# Substitutions in a minibinder against a Selenomonas ruminantium DUF3990 domain-containing protein

The target was a DUF3990 domain-containing protein from Selenomonas ruminantium.

Target sequence: MKLYHGTDLFSAEQILQKGIDISAGRKGLDFGTGFYVTPRLTQAIIWAKGTLAPCVLSMELDEDGLIIKGFDKPNKEWAEFVVRNRLRLPVCVDYDCVYGPMADYGVSRMYAKYMANKLTVEQAIEKVRQDTNGWQWVVLTERAVKNVHDIRKVEI

Starting binder sequence: SVLAVLRAERAETLRRLEEDFPNNPDYPDEDEPVPPPPGSGIPGGLTAAEHRQFLRNEVAALDEEIEEEEREEAQ

Computed backbone of the complex, before any changes:
């Protein structure tokens, strides 16, 4: 499948020369430490536009033989997974890739309100998913990195 | 618990203030754009100063919610 990565030109050139380095990823992200990509070119452009020298890379992921966890919608399971990862709490890490909706910064706060019975889980999810139709994938393992091919710059 | 989640989020937000703005020659200026990590939930298109202020505003909101929850649990 076709995936895109939005970043700066220097980081893009490092990826083109040295490959994807999943260990260089930041901690406390929605789906864990890894290489974040999207099937939506518009989302990758948004990620790149936050840099001084915007660059978008395209690539192909061969999904065969990978353990992939999908969140088709922002539900309770998704929210709990995101909150645990953002707070650096223990999660199941046997997935090669995870995909699903993007979350607002305030997802942990809204989940706490749900835990306190001040919101339903549906109300909490609605407050943290709105205003964006973002979709993200993360590549979490070296096995998944080896299944990524054809990395190239995309004209934006 | 609710307080445990709120305090962990506050601690994580403070950690981002320290880690997301290292003394890095690639980000020398408060007025330059700083890309948020994908999957962080931090808005894009912010300068370094605006990014820091966003995180400070989140800490302030968490402080208020923690204080309210502490009062409720003390009853």

All structures and effects on binding were computed rather than measured.

1. The binder received P to S at position 38 and A to Y at position 61. Loop residue P38 had rested against target Y36 and W47, while A61 in helix 2 had grazed target R109. Predicted binding was weaker, and the starting design remained the current lead. The variant could not be placed reliably, so its contacts offered no explanation.

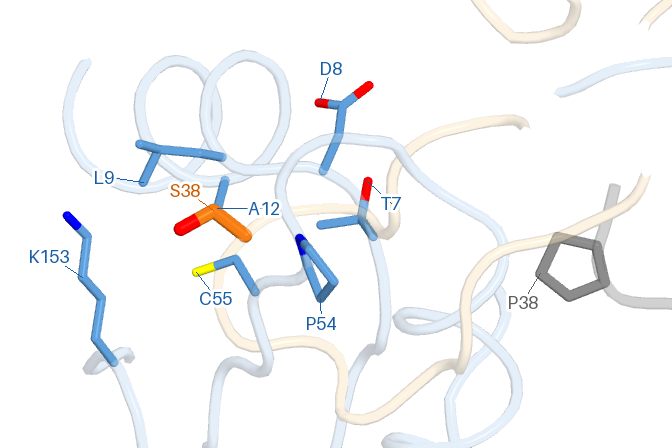
P to S at position 38, overlaid on the earlier pose near target T7, D8 and L9, with the old side chain gray, the new one orange and target residues blue. Dashes in these pictures mark polar contacts in a single prediction; only those that persist from model to model count as bonds in the text.

2. This trial combined V to A at position 2 with P to I at position 37. V2 in helix 1 had touched target A112, M115 and A116, and loop residue P37 target R26. Predicted binding was much stronger, and the variant became the current lead. A2 still met A112 and A116, I37 kept R26, and binder P36 gained target W47 and G50. A closer helix fit or a less constrained loop may have helped.

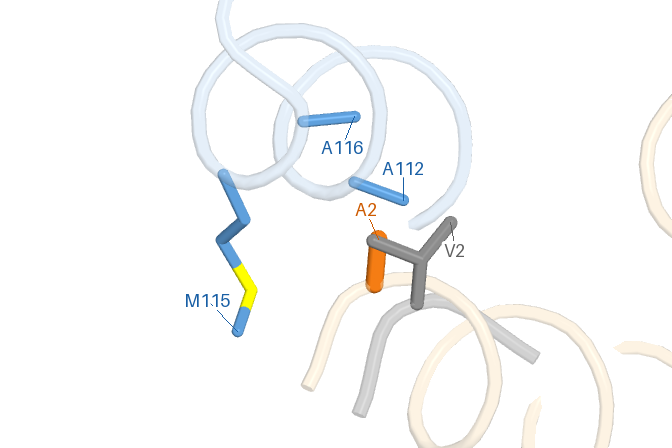
V to A at position 2, with target A112, M115 and A116.

3. Helix 1 took E to H at position 9 and E to R at position 18. E9 had hydrogen-bonded to target S108, whereas E18 had no lasting contact. The pair was predicted to be helpful and was carried forward. H9 lay against target Y105 and S108, and R18 remained unengaged. Ring packing against Y105 was a plausible cause, although the binder's charge also changed.

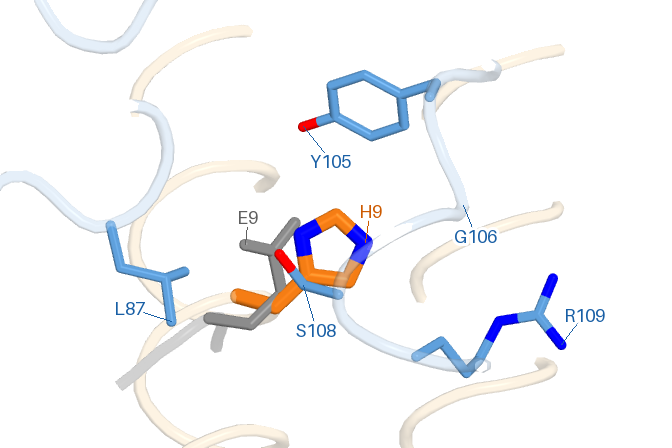
E to H at position 9, with target L87, Y105 and S108.

4. Helix 2 received L to M at position 55 and E to D at position 58. Both old residues had touched target Y105, and E58 had formed a salt bridge with target R109. By the model, this variant was less likely to bind, and it was dropped. Those contacts persisted, though binder A61 lost R109 and binder H9 gained it, leaving the cause unclear.

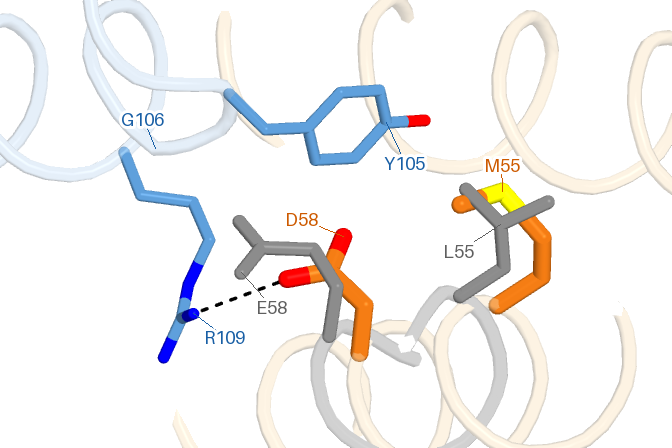
E to D at position 58 and L to M at position 55, with target Y105 and R109.

5. The substitutions were R to F at position 15 and L to A at position 55. R15 in helix 1 had lain against the similarly charged target R88, and L55 against target Y105. Predicted binding weakened, so the current lead stood. F15 only brushed R88, and A55 no longer reached Y105. Lost packing may have outweighed any relief from repulsion.

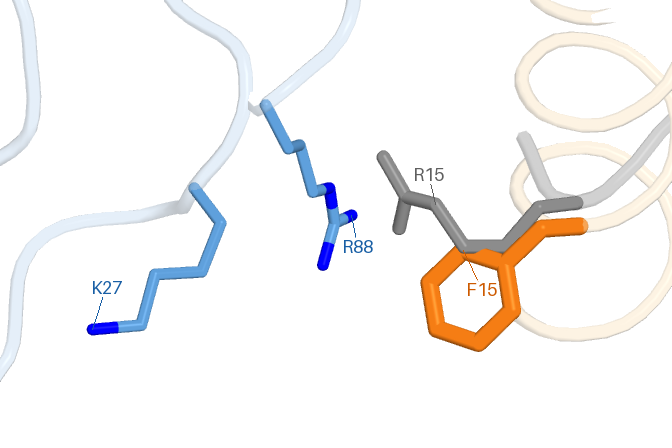
R to F at position 15, with target K27 and R88.

6. E to L at position 12 accompanied E to V at position 58. E12 in helix 1 had formed a salt bridge with target R88, and E58 another with target R109 while touching Y105. The pair was predicted to be very harmful and was discarded. No dependable bound arrangement emerged, perhaps because both arginines had lost an acidic partner.

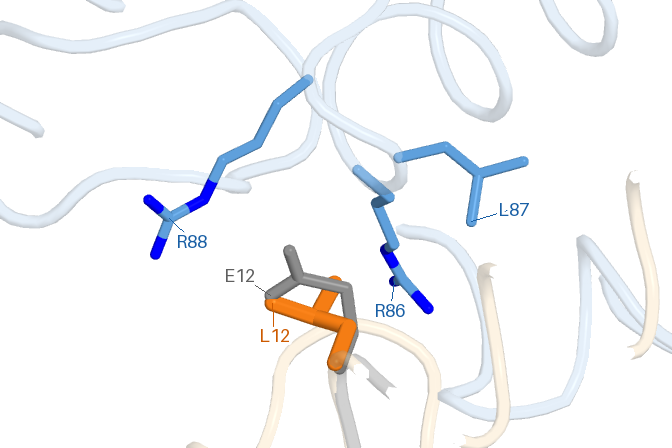
E to L at position 12, overlaid on the earlier pose near target R86, L87 and R88.

7. This trial made E to D at position 12, G to E at position 39 and E to L at position 69. E12 and helix 2's E69 had paired with target R88 and K118 respectively, and loop residue G39 had shared a backbone hydrogen bond with target D30. Predicted binding was weaker, and none was kept. E39 preserved that bond and touched target L29 and Y36, but D12 and L69 made only glancing contacts. The missing salt bridges probably contributed.

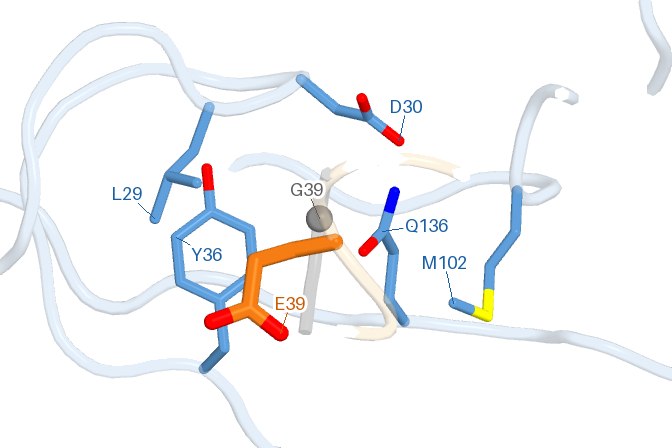
G to E at position 39, with target L29, D30 and Y36.

8. Helix 2 took L to A at position 55, E to Y at position 58 and E to R at position 65. L55 and E58 had flanked target Y105, both glutamates had paired with target R109, and E65 also with K113. The model made binding far less likely, and the current lead stayed. The variant's placement was uncertain, but removing acids and adding arginine beside a positive patch plausibly caused repulsion.

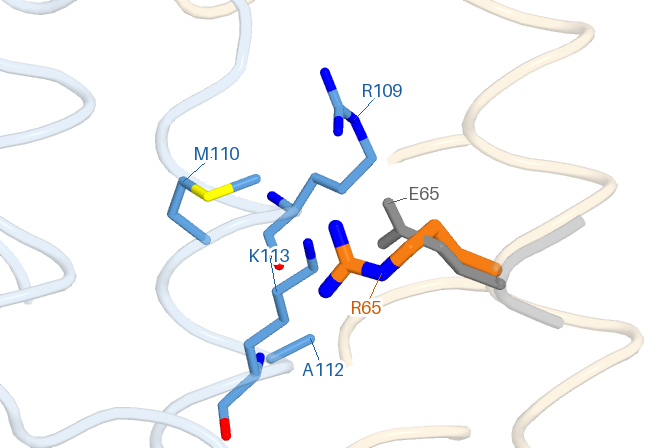
E to R at position 65, overlaid on the earlier pose near target R109 and K113.

9. Next came N to D at position 23, P to A at position 36 and E to D at position 65. In the loop, N23 had lacked a stable partner and P36 had touched target W47 and G50; E65 had bridged target R109 and K113. Predicted binding was stronger, making this the current lead. A36 formed a backbone hydrogen bond with W47, D65 touched R109 but kept only the K113 salt bridge, and D23 stayed free. Alanine has the backbone NH that proline lacks, which may explain the gain, though it was not tried alone.

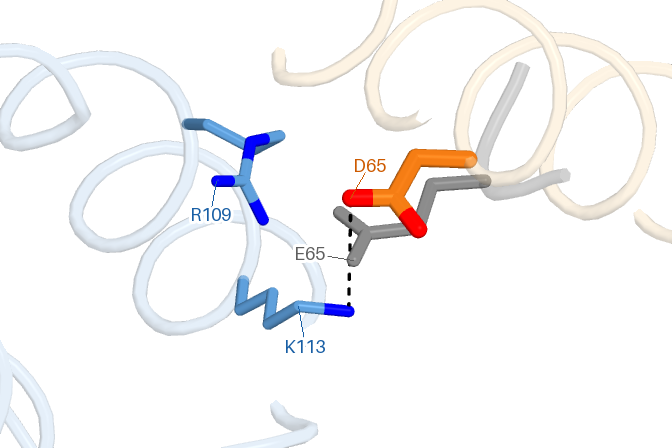
E to D at position 65, with target R109 and K113.

10. Helix 2 received E to F at position 58 and E to A at position 72. These glutamates had paired with target R109 and K118 respectively. The combination was predicted to be harmful and was set aside. F58 lay against target Y105, G106 and R109, A72 was unengaged, and binder A36 lost its hydrogen bond. Aromatic packing apparently could not replace the polar contacts.

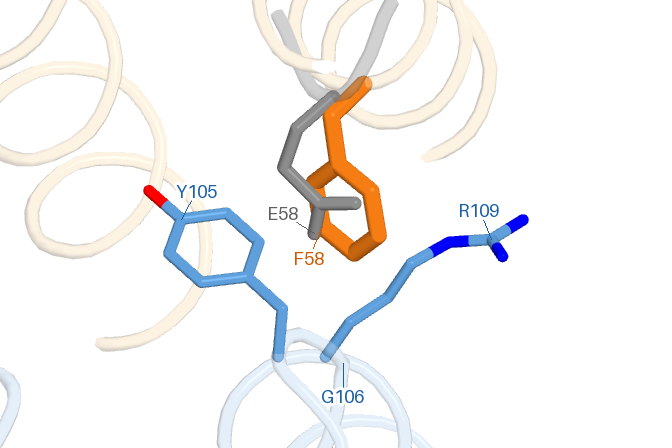
E to F at position 58, with target Y105, G106 and R109.

11. This trial joined A to L at position 2, R to Y at position 15 and G to N at position 44. A2 had touched target A112, M115 and A116, R15 had sat near target R88, and loop residue G44 had skimmed target W47 and K49. Predicted binding fell sharply, and the current lead held. On the target, L2 traded M115 for K118, Y15 grazed R88, and N44 met I46 and W47. Binder V5 and L6 lost contacts, suggesting that leucine displaced helix 1.

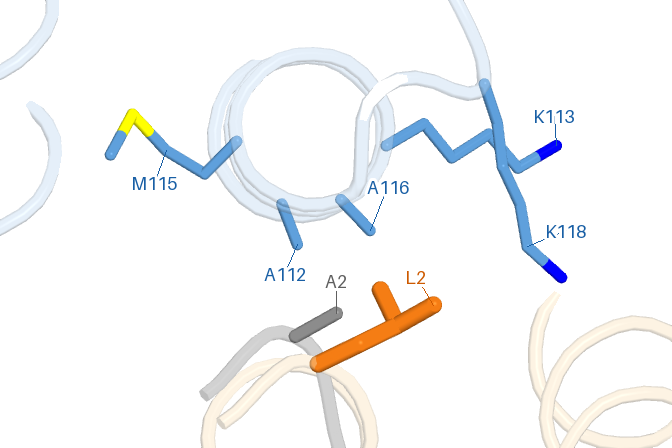
A to L at position 2, with target A112, M115, A116 and K118.

12. I to Y at position 37 was paired with E to R at position 68. I37 had rested on target R26, and E68 in helix 2 had formed a salt bridge with target K118. The variant was less likely to bind, by the model, and was not retained. Y37 added a hydrogen bond to R26, but R68 put positive charge beside K118, a likely penalty.

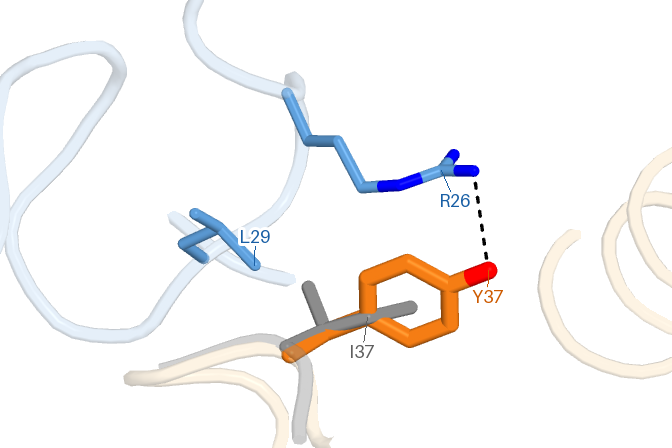
I to Y at position 37, with target R26 and L29.

13. The loop took V to L at position 34 and I to L at position 42. V34 had scarcely reached target T51, while I42 had leaned on target Y105. The pair was predicted to be harmless but brought no clear gain, so the current lead stayed. Both leucines reproduced those contacts, consistent with their similar hydrophobic character.

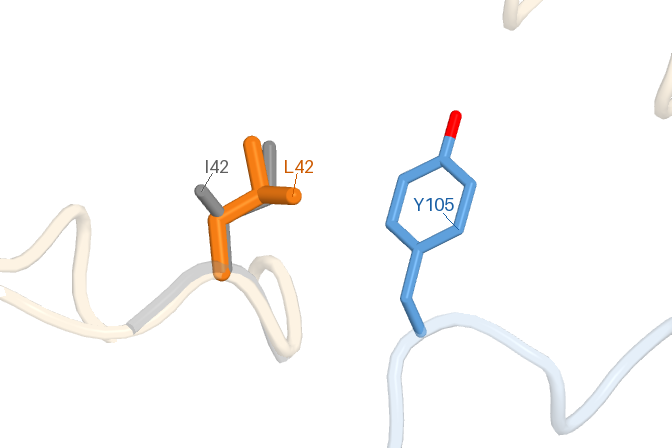
I to L at position 42, with target Y105.

14. Helix 1 received A to L at position 2, V to L at position 5 and R to Y at position 15. A2 and V5 had shared target A112 and M115, V5 had also touched target L87 and S108, and R15 had neighbored target R88. Predicted binding was much weaker, and the variant was dropped. L2 reached target K113 and K118, L5 lost L87 and S108, and Y15 lay against R88. Extra bulk may again have unseated the helix.

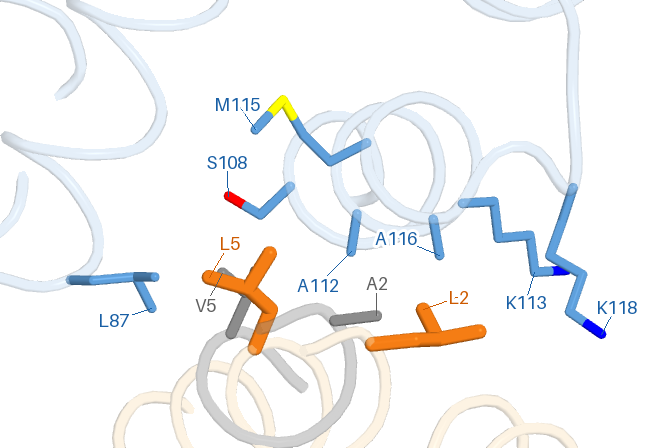
A to L at position 2 and V to L at position 5, with target L87, A112 and M115.

15. The substitutions were D to E at position 20 and G to Y at position 44. D20 in helix 1 had formed a salt bridge with target R26, and G44 had brushed target W47. Together they were predicted to be harmful, and neither was kept. E20 preserved the bridge, while Y44 touched target I46 and hydrogen-bonded to W47. Binder G39 lost its bond to target Q136, so the loop may have shifted unfavorably.

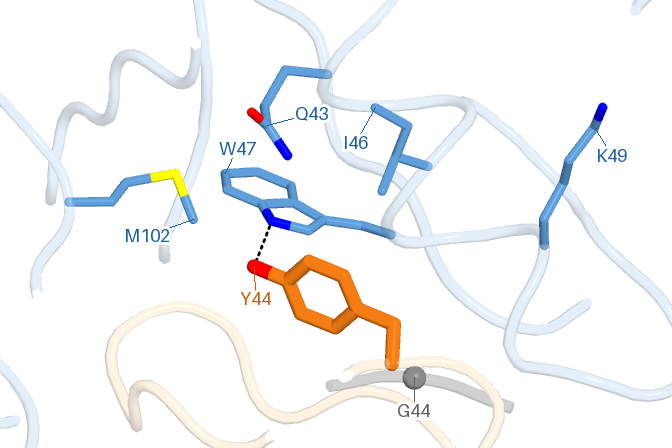
G to Y at position 44, with target I46, W47 and K49.

16. P to R at position 38 came with L to M at position 55. P38 had touched target Y36 and W47, and L55 target Y105. Predicted binding weakened, leaving the current lead in place. Those contacts survived, and R38 also reached target H5 and the G6 backbone. However, binder P35 lost target T7 and D8, hinting that P38 had helped shape the loop.

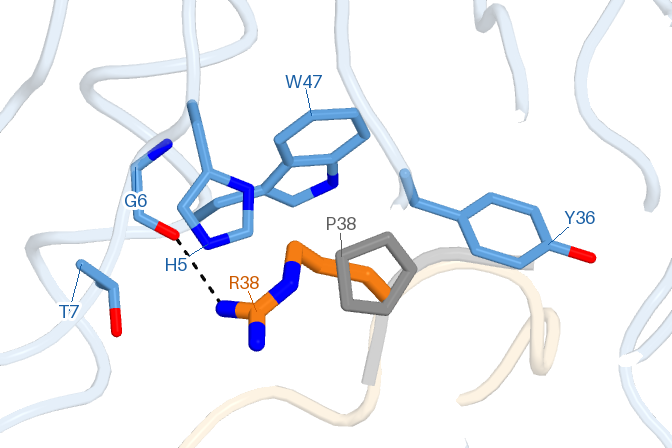
P to R at position 38, with target H5, G6, Y36 and W47.

The best design came from trial 9 and carried the substitutions of trials 2, 3 and 9, giving A2, H9, R18, D23, A36, I37 and D65. Its predicted binding was far stronger than the starting design's, with a confidently modelled interface.

Final binder sequence: SALAVLRAHRAETLRRLREDFPDNPDYPDEDEPVPAIPGSGIPGGLTAAEHRQFLRNEVAALDEDIEEEEREEAQ

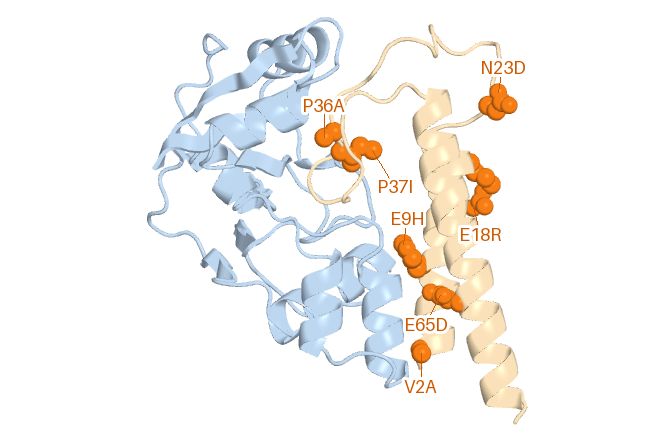
The final complex, with the target pale blue, the binder pale orange and side chains that differ from the start as orange spheres.

No substitution was tried alone, so individual preferences remained inferences. The predictions favored surrounding target Y105 with binder H9, T13 and R16 and the hydrophobic I42, F54 and L55, with leucine tolerated at position 42. They favored compact side chains at binder positions 2 and 5, against target A112 and M115. They also favored acids facing the target's basic residues: E12 at R88, D20 at R26, E58 at R109, D65 at K113, and E68, E69 and E72 at K118. The preferred binder loop had A36 and G39 making backbone hydrogen bonds, I37 on target R26, and P38 on target Y36 and W47.

The predictions disfavored variants with leucine at binder position 2, aromatics at 15, larger residues at 44, replacements for E12, P38, L55 or E58, or arginine facing target R109, K113 or K118. New contacts often failed to improve predicted binding when existing salt bridges or packing were lost.